# Nanobody replacements against a Sigma-W factor

An arginine stands at one edge of this binding site, its long, positively charged side chain next to a mostly helical surface of leucines, phenylalanines and polar residues. The target is the Sigma-W factor of Limihaloglobus sulfuriphilus, possibly just one domain of it, and the binder is a nanobody. All structures and outcomes here are computed, with effects on binding predicted from modelled interfaces rather than measured.

Target sequence: MQNHCDMTDKQLARAAANGDRAAFDEIMNRYLRRITMYAAARTNNIHDAEDIAQDTFLRLLQYIDTFDDKYPFHTWLFTIAYRVTISNYSKKRTVSLADVSVSDLISNQDESPDNDWIWGAARKIGNESFTVLWLYYKEEMSTAQIAKVMNRTHVWVRVSLHRSRNKLATILKNAKADNSGQKWCVKKKVSVERI

Starting nanobody: QVQLQQSGGGLVQAGGSLRLSCAASGRTFKQKSMGWFRQAPGKEREFVGGIVLLLGSTTYADSVRGRFTISRDDAKATVYLQMNSLKPEDTAVYYCATTRNVRLDEAPEGDIIWGQGTQVTVSS

A model of the two together, with the target as the first chain:
Amino acid sequence: MQNHCDMTDKQLARAAANGDRAAFDEIMNRYLRRITMYAAARTNNIHDAEDIAQDTFLRLLQYIDTFDDKYPFHTWLFTIAYRVTISNYSKKRTVSLADVSVSDLISNQDESPDNDWIWGAARKIGNESFTVLWLYYKEEMSTAQIAKVMNRTHVWVRVSLHRSRNKLATILKNAKADNSGQKWCVKKKVSVERI
Amino acid sequence: QVQLQQSGGGLVQAGGSLRLSCAASGRTFKQKSMGWFRQAPGKEREFVGGIVLLLGSTTYADSVRGRFTISRDDAKATVYLQMNSLKPEDTAVYYCATTRNVRLDEAPEGDIIWGQGTQVTVSS
């Protein structure tokens, strides 16, 4: 019997496709929080994020035997999560004014607050820009992998990433003009050189 | 090839309880959900409830929510339906079902593998 925590994602996916519940549980251990955090940050609605995460893993189970080993498992899983998120976002496009901020919920769990307002700013740029920035910086995906997730051309993703970083930099400079902290611009410059 | 063997059922007075069992055998590894449908005389077969085998999440028809509970025993490849607070309108033939679809209630009927059926009769 193999120790599931030492298996690769691809090995776990194959085992889960053959009915190995412990392999599926290990996939959940690795990805449930990451999928939920993406969904919560993207929708700014914790209830939607919980629904998206559940539906994502239901669809993972539905399609697990079609997983293509040519691509990283996390790219394939985020493809499912993205599709579920945009479907739920279209159906639930109204953003409640009374919604609890995802940033506040995350901060209440003693997580680092230094990136919360950046993702709020990214959301204001637009939903596709948010997703490109999140997958590139949080999930550390290549632009080719992001293109696969979003069903876009590689060129589209590269242009979107460039434009999103510029728009985000402008938003952050305007926030500095209001005598807010300035350390974000310095950190963002350093991290944005990845291409 | 997958086969389902049902057990349980019978006659019970209103307010009583019964537990149905459904054991799966054969090449079951591609089945993603299991559960029950029921068919009362003169009526169409209706979904009762289902469980996603690897995830454990359950779904119930509104008519049984809060009264029926589905559980599983992975070691025995068996799914149970605990039926509490039974009513005469629960009288039906209960069919265990499994499918490669994670949503048993949305599976195309041709994709569903059925058990043999068991009678549940609830008397007034």
């Amino acid at each position: 019997m193999q120790n599931h925590c030492d298996m690769t994602d691809k090995q776990l996916a194959r085992a889960a496709a053959n009915g190995d519940r412990a392999a599926f549980d290990e996939i959940m251990n690795r990805y449930l929080r990451r999928i939920t955090m993406y969904a919560a940050a993207r929708t700014n609605n914790i209830h939607d994020a919980e629904d998206i995460a559940q539906d994502t893993f239901l669809r993972l189970l539905q399609y697990i035997d079609t997983f293509d080993d040519k691509y990283p498992f996390h790219t394939w899983l985020f493809t499912i999560a993205y599709r579920v998120t945009i479907s739920n976002y279209s159906k639930k496009r109204t953003v409640s004014l009374a919604d609890v901020s995802v940033s506040d919920l995350i901060s209440n769990q003693d997580e680092s607050p230094d990136n919360d307002w950046i993702w709020g700013a990214a959301r204001k740029i637009g939903n596709e820009s948010f997703t490109v920035l999140w997958l590139y910086y949080k999930e550390e995906m290549s632009t080719a992998q992001i293109a696969k997730v979003m069903n876009r051309t590689h060129v589209w993703v590269r242009v979107s990433l460039h434009r999103s970083r510029n728009k985000l930099a402008t938003i952050l400079k305007n926030a500095k003009a209001d005598n807010s902290g300035q350390k974000w611009c310095v950190k963002k410059k350093v991290s944005v050189e990845r291409i | 090839q997958v086969q389902l063997q049902q057990s349980g059922g019978g006659l019970v007075q209103a307010g009583g309880s019964l537990r149905l069992s459904c054991a799966a055998s054969g090449r079951t590894f591609k089945q993603k959900s299991m559960g029950w449908f029921r068919q009362a005389p003169g009526k169409e077969r209706e979904f009762v409830g289902g469980i996603v085998l690897l995830l454990g999440s359950t779904t119930y028809a509104d008519s049984v929510r809060g009264r029926f509970t589905i559980s599983r025993d992975d070691a025995k490849a068996t799914v149970y339906l605990q039926m509490n607070s039974l009513k005469p309108e629960d009288t039906a033939v209960y069919y265990c079902a499994t499918t490669r679809n994670v949503r048993l209630d949305e599976a195309p009927e041709g994709d569903i593998i059925w058990g043999q059926g068991t009678q549940v009769t609830v008397s007034s």

Numbering runs sequentially along each chain and follows no antibody scheme. The arginine is target R21, which pairs with the nanobody's framework D74 and lies near its like-charged R72. Every replacement is in the nanobody's binding loops, CDR1 to CDR3. Each variant is made from, and compared with, the best design so far, called the incumbent.

## S57E and V102D

Q: In CDR2, S57 grazes target Q54 and L58. In CDR3, V102 packs against target L61 and Q62, and its backbone hydrogen-bonds to Q62. How do two acids fare here?

A: The variant scores below the starting design and has no reliable pose. Burying a charge against a leucine is costly, so D102 is a plausible cause, though E57 may contribute.

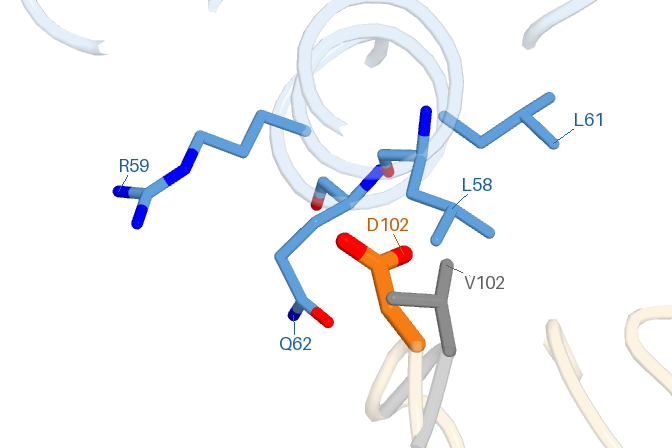
V102D, overlaid on the incumbent's pose near target L61 and Q62, with the old side chain gray, the new one orange and target residues blue. Dashes in these pictures mark polar contacts in a single prediction; the text goes by what most predictions agree on, which may be fewer bonds.

## K30A and K32S

Q: In CDR1, K30 only brushes target D65, while K32 forms a salt bridge with it and rests on target L61 and Q62. What happens when both are shortened?

A: This pair scores below the incumbent, and its placement is uncertain. Serine has neither the charge nor the reach of K32, which probably costs both the salt bridge and the packing.

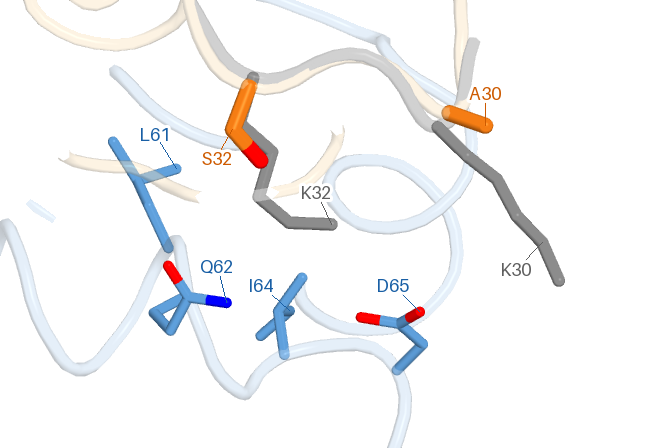
K32S and K30A, overlaid on the incumbent's pose beside target L61, Q62 and D65.

## L54D and V102I

Q: L54 of CDR2 lies against target G19, R21, F24 and L61, and V102 against target L61 and Q62. What do aspartate and isoleucine do?

A: They score below the incumbent, with no dependable pose. Aspartate could in principle pair with target R21, but it likely suits the nonpolar F24 and L61 poorly.

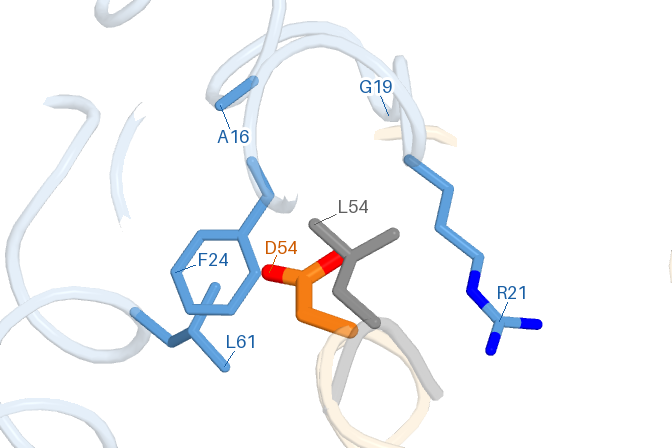
L54D, overlaid on the incumbent's pose among target G19, R21, F24 and L61.

## L54F and R103T

Q: L54 sits by target R21 and F24, and R103 of CDR3 makes a salt bridge with target D55. How does a ring at the first position combine with threonine at the second?

A: The result scores below the incumbent and cannot be placed with confidence. Threonine cannot keep the salt bridge, but whether that or the bulkier ring is responsible remains open.

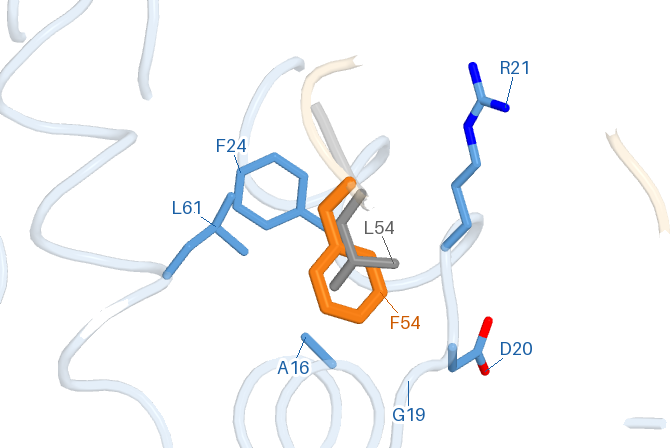
L54F, overlaid on the incumbent's pose near target R21, F24 and L61.

## L55F and R100T

Q: L55 of CDR2 packs against target L58, and the backbone of CDR3's R100 hydrogen-bonds to target Q62. Where do phenylalanine and threonine leave the design?

A: It scores below the incumbent, without a settled pose. A backbone bond needs no particular side chain and phenylalanine remains nonpolar, so the old contacts offer no clear explanation.

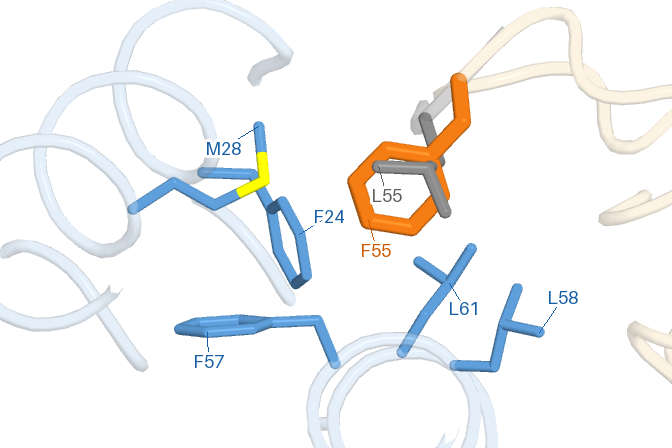
L55F beside target F24, M28, F57, L58 and L61.

## K32I and R103S

Q: K32 and R103 form salt bridges with target D65 and D55, respectively. What follows when both become neutral?

A: The variant scores below the incumbent, and no trustworthy pose emerges. Isoleucine might preserve some of K32's packing, but giving up both charge pairs probably weakens the predicted interface.

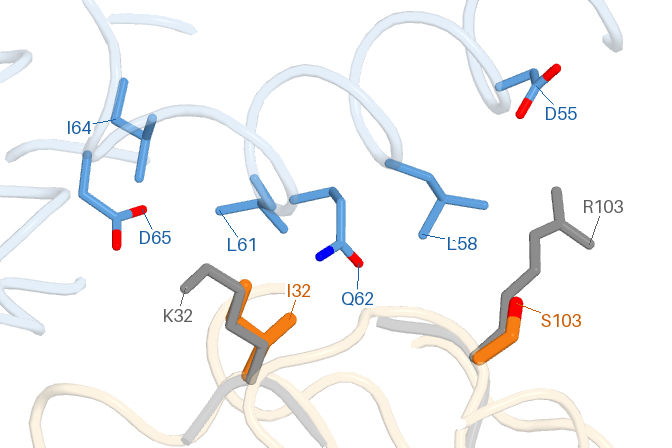
K32I and R103S, overlaid on the incumbent's pose near target D55, L61, Q62 and D65.

## L54M and V102T

Q: L54 and V102 both touch target L61. How do flexible methionine and valine-sized threonine compare?

A: Together they score below the incumbent, leaving the pose unresolved. Threonine puts a hydroxyl where a methyl group was, and methionine loses more freedom on packing; either could carry a cost.

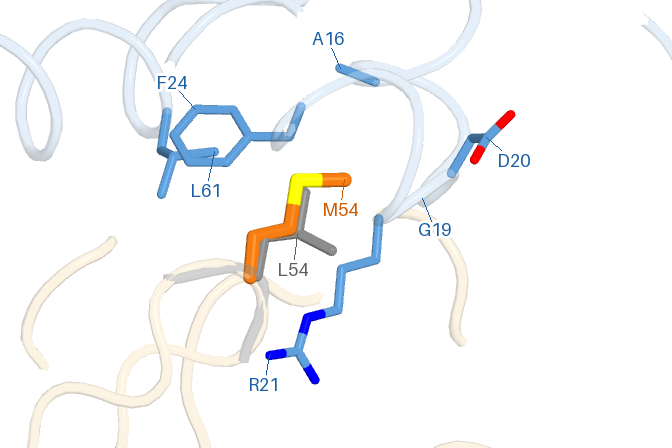
L54M, overlaid on the incumbent's pose near target G19, R21, F24 and L61.

## L54E and R100S

Q: L54 contacts target R21 and nearby nonpolar residues, while R100 meets target Q62 through its backbone. What comes of glutamate and serine?

A: Their variant scores below the incumbent and lacks a convincing pose. Glutamate reaches farther than aspartate, yet may be just as unwelcome beside target F24 and L61. The part played by S100 is unknown.

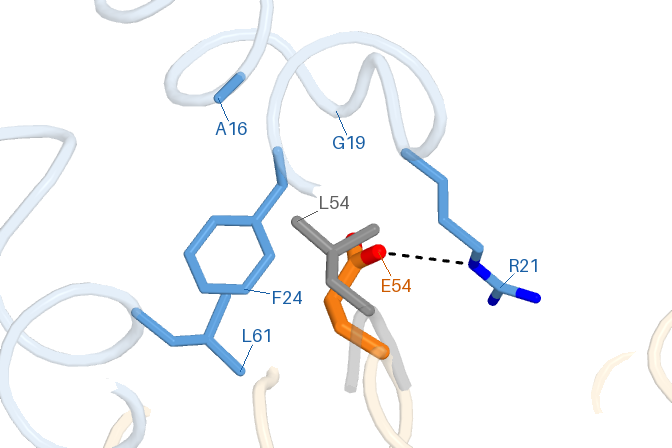
L54E among target G19, R21, F24 and L61.

## K32R and V52I

Q: K32 pairs with target D65, and V52 of CDR2 leans on target L58. What is the effect of slightly larger residues of the same kinds?

A: The design scores below the incumbent, with its orientation in doubt. Charge and nonpolar character are both conserved, which suggests that size or shape matters at one or both positions.

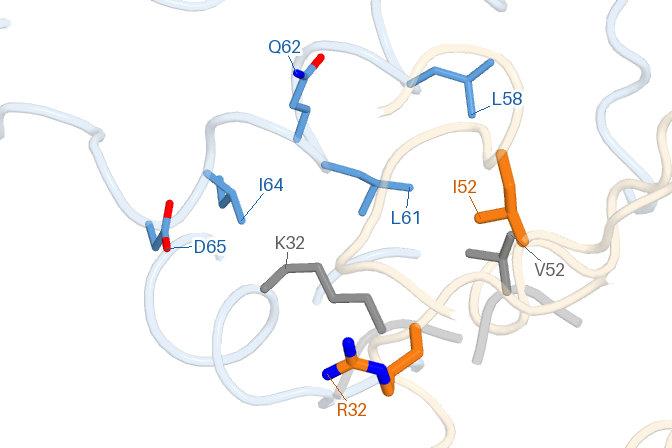
K32R and V52I near target L58, L61, Q62 and D65.

## L54Y and S57T

Q: L54 packs against target G19, R21, F24 and L61, while S57 skims target Q54 and L58. How do tyrosine and threonine fare?

A: This variant scores far above the incumbent and takes its place. Y54 keeps all four packing partners and adds a hydrogen bond to the backbone of target A16. The backbone of binder L53 now bonds to target R21, while K32 stops packing on target Q62.

T57 makes no lasting contact, so tyrosine is the likelier source of the gain, though it is not tested alone. Its ring can cover nonpolar surface while its hydroxyl serves a polar partner.

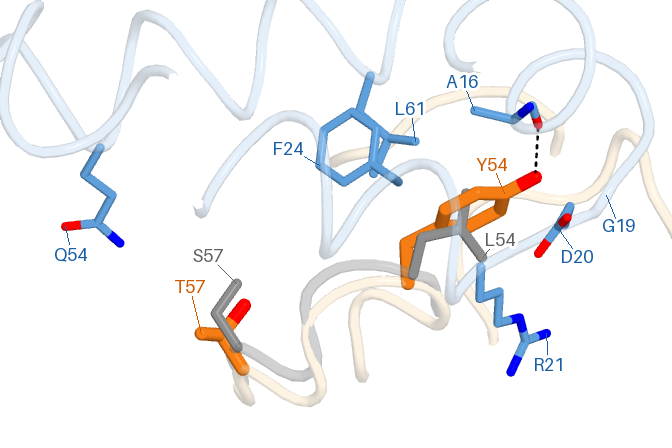
L54Y and S57T near target A16, G19, R21, F24, Q54 and L61.

## F29L and Y54H

Q: F29 of CDR1 rests on target N18, and Y54 combines broad packing with its bond to target A16. What happens with leucine and histidine?

A: The pair scores far below the incumbent. H54 packs only against target R21 and L61 and loses the A16 bond, while L29 just grazes target N18 and G19. Binder L55 also loses contact with target F24, although K32 regains target Q62. Histidine is probably too short to do both of tyrosine's jobs.

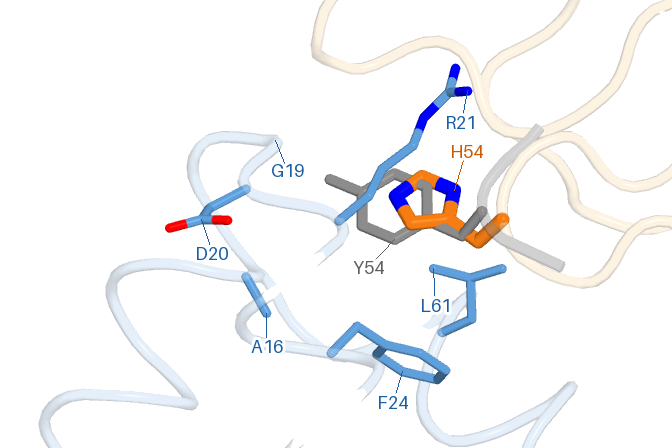
Y54H near target A16, G19, R21, F24 and L61.

## F29Y and V102L

Q: F29 touches target N18, and V102 sits against target L61 and Q62. How does the design respond to an added hydroxyl and a longer branch?

A: It scores far below the incumbent, and no firm pose is found. Leucine may fit badly where the backbone comes close enough to bond to target Q62, but Y29 could also be responsible.

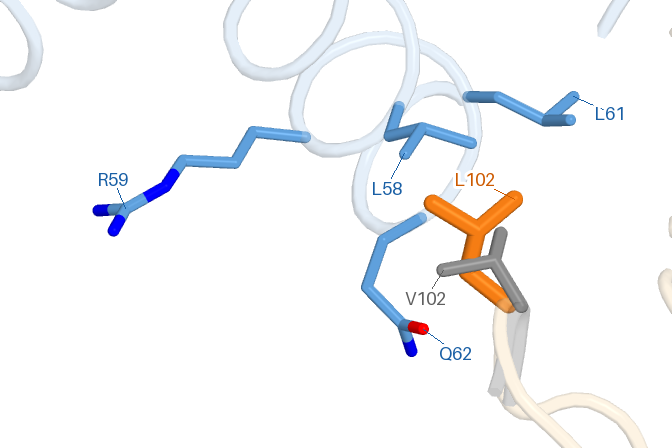
V102L, overlaid on the incumbent's pose beside target L58, L61 and Q62.

## F29S and D105G

Q: F29 packs on target N18, whereas D105 of CDR3 has no consistent contact. What does shrinking both do?

A: The variant scores above the incumbent and succeeds it. S29 lightly touches target A17, N18 and G19, and G105 stays clear of the target. Binder K30 gains hydrogen bonds to target N18 and the backbone of A17. Removing the ring may let CDR1 settle against this polar edge, though glycine could help indirectly by altering CDR3.

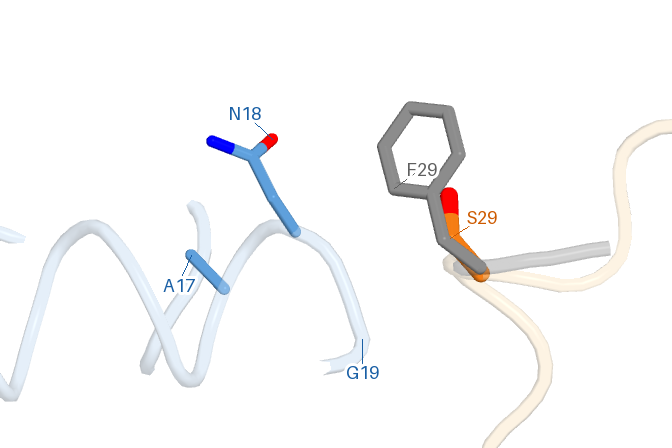
F29S beside target A17, N18 and G19.

## K30T and R103H

Q: K30 now bonds to target A17 and N18 and forms a salt bridge with target D65. R103 only brushes target D55, L58 and V95. How do threonine and histidine compare?

A: They score below the incumbent. T30 holds no steady contact, H103 grazes target L58, and binder K32 picks up packing on target Q62. The likely cost is losing K30's polar contacts with little in exchange.

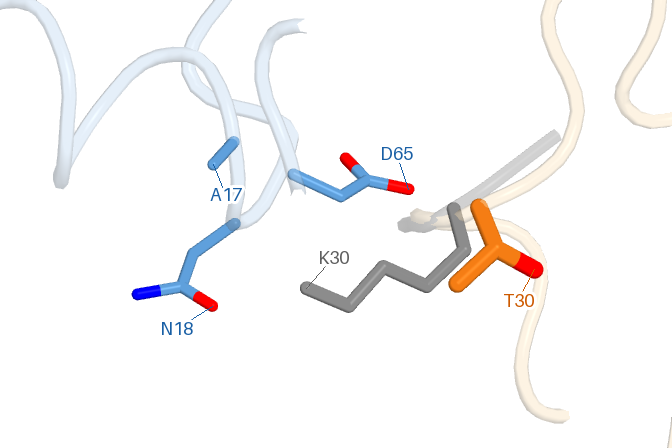
K30T near target A17, N18 and D65.

## L55F and R100K

Q: In the incumbent, L55 packs against target F24, M28, L58 and L61, and R100 makes only glancing contact with target Q62. What do phenylalanine and lysine bring?

A: This design scores about level with the incumbent, which stays. F55 packs against target F57, L58 and L61, and K100 still skims Q62. Binder Y54 gains a hydrogen bond to target D25, but K30 loses both hydrogen bonds and its salt bridge. The gains and losses appear to cancel.

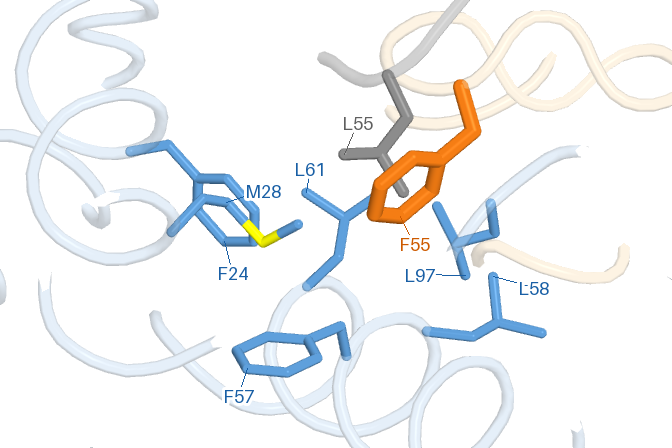
L55F among target F24, M28, F57, L58 and L61.

## L55F and R103H

Q: L55 lies against target F24, M28, L58 and L61, and R103 lightly contacts target D55, L58 and V95. What results when phenylalanine is paired with histidine?

A: The combination scores above the incumbent and is carried forward. F55 again meets target F57, L58 and L61, a nonpolar patch suited to a ring, while H103 only brushes L58. K30 again loses its polar contacts, but Y54 bonds to target D25 and, through a backbone hydrogen bond, to target R21. K32 also packs on target Q62.

Neither replacement improved the design with its earlier partners. The benefit seems to depend on the combination, perhaps through a small shift that seats Y54 better.

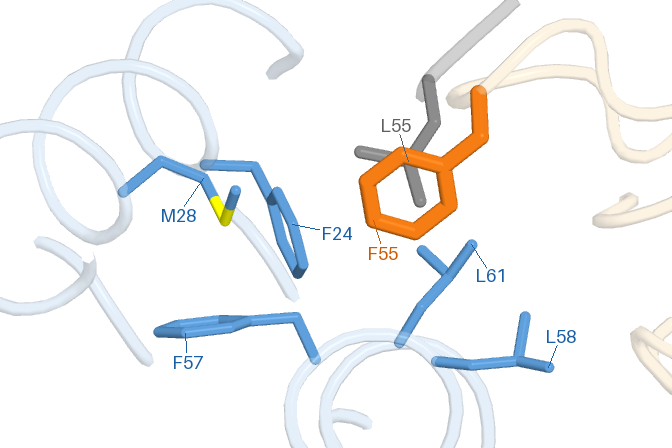
L55F with target F24, M28, F57, L58 and L61.

## S29G and Y54R

Q: S29 now hydrogen-bonds to the backbone of target N18. Y54 packs against target R21, F24, D25 and L61 and bonds to R21 and D25. How do glycine and arginine fare?

A: The variant scores far below the incumbent and has no credible pose. Arginine might pair with target D25, but it lacks the aromatic ring and brings like charge toward target R21. Glycine may also loosen CDR1.

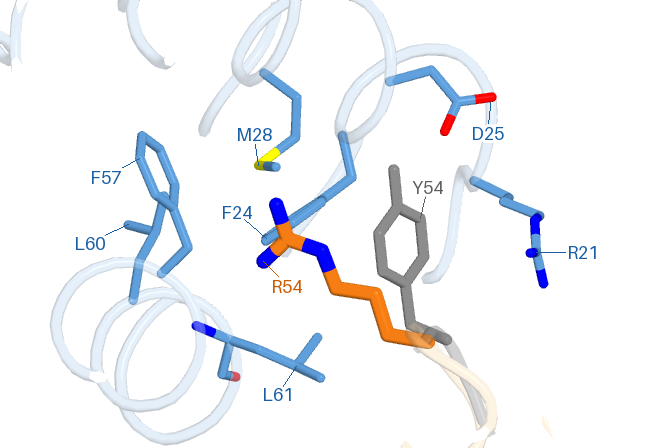
Y54R, overlaid on the incumbent's pose near target R21, F24, D25 and L61.

## Y54F and V102A

Q: Y54 hydrogen-bonds to target D25, and V102 packs against target L58, L61 and Q62. What happens when one sheds its hydroxyl and the other two methyl groups?

A: Together they score far below the incumbent, with no reliable placement. Phenylalanine has no side-chain group to bond with target D25, and alanine covers less nonpolar surface. Both losses plausibly matter.

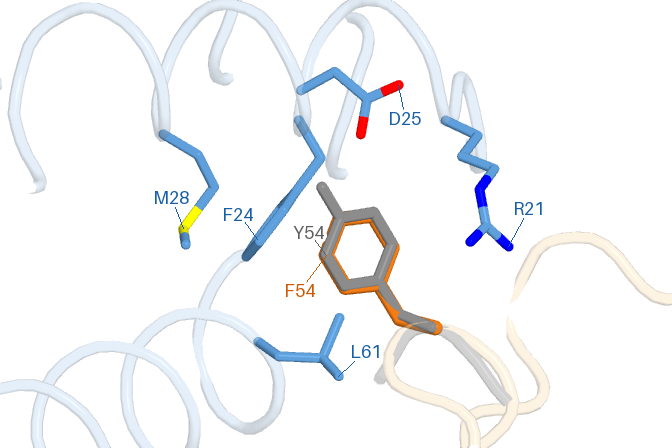
Y54F, overlaid on the incumbent's pose near target R21, F24, D25 and L61.

## What this target wants from a binder

The best design carries F29S, L54Y, L55F, S57T, R103H and D105G. It scores far above the start, and its predicted interface is moderately confident.

Final nanobody: QVQLQQSGGGLVQAGGSLRLSCAASGRTSKQKSMGWFRQAPGKEREFVGGIVLYFGTTTYADSVRGRFTISRDDAKATVYLQMNSLKPEDTAVYYCATTRNVHLGEAPEGDIIWGQGTQVTVSS

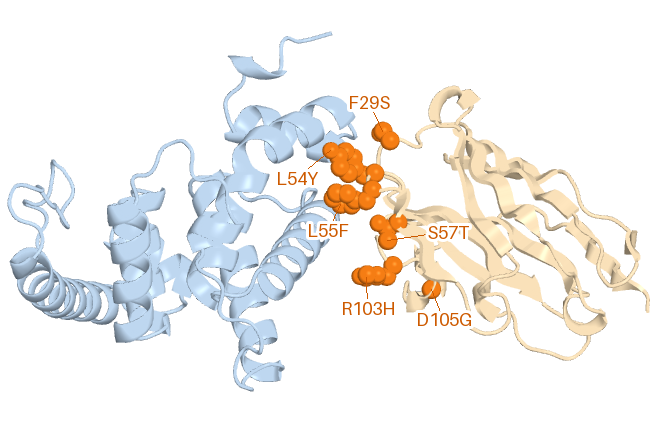
The final complex, with the target pale blue, the binder pale orange and side chains that differ from the start as orange spheres.

Because replacements come in pairs, each positional preference is an inference. The predictions favor tyrosine at binder position 54, with its ring against target R21, F24 and L61 and a hydrogen bond to target D25. They also favor nonpolar cover for target F57, L58 and L61, supplied by V52, F55 and V102, although the gain with F55 appears only alongside H103.

At the polar edges, the favored design has a small serine at 29 bonding to the backbone of target N18, K32 paired with target D65, and D74 paired with target R21. The backbone of V102 holds target Q62.

The predictions argue against charged residues at 54, or substitutes lacking tyrosine's combination of reach, ring and hydroxyl. They also discourage replacing K32 or V102, since every variant that does so scores below its incumbent, even when the change is conservative.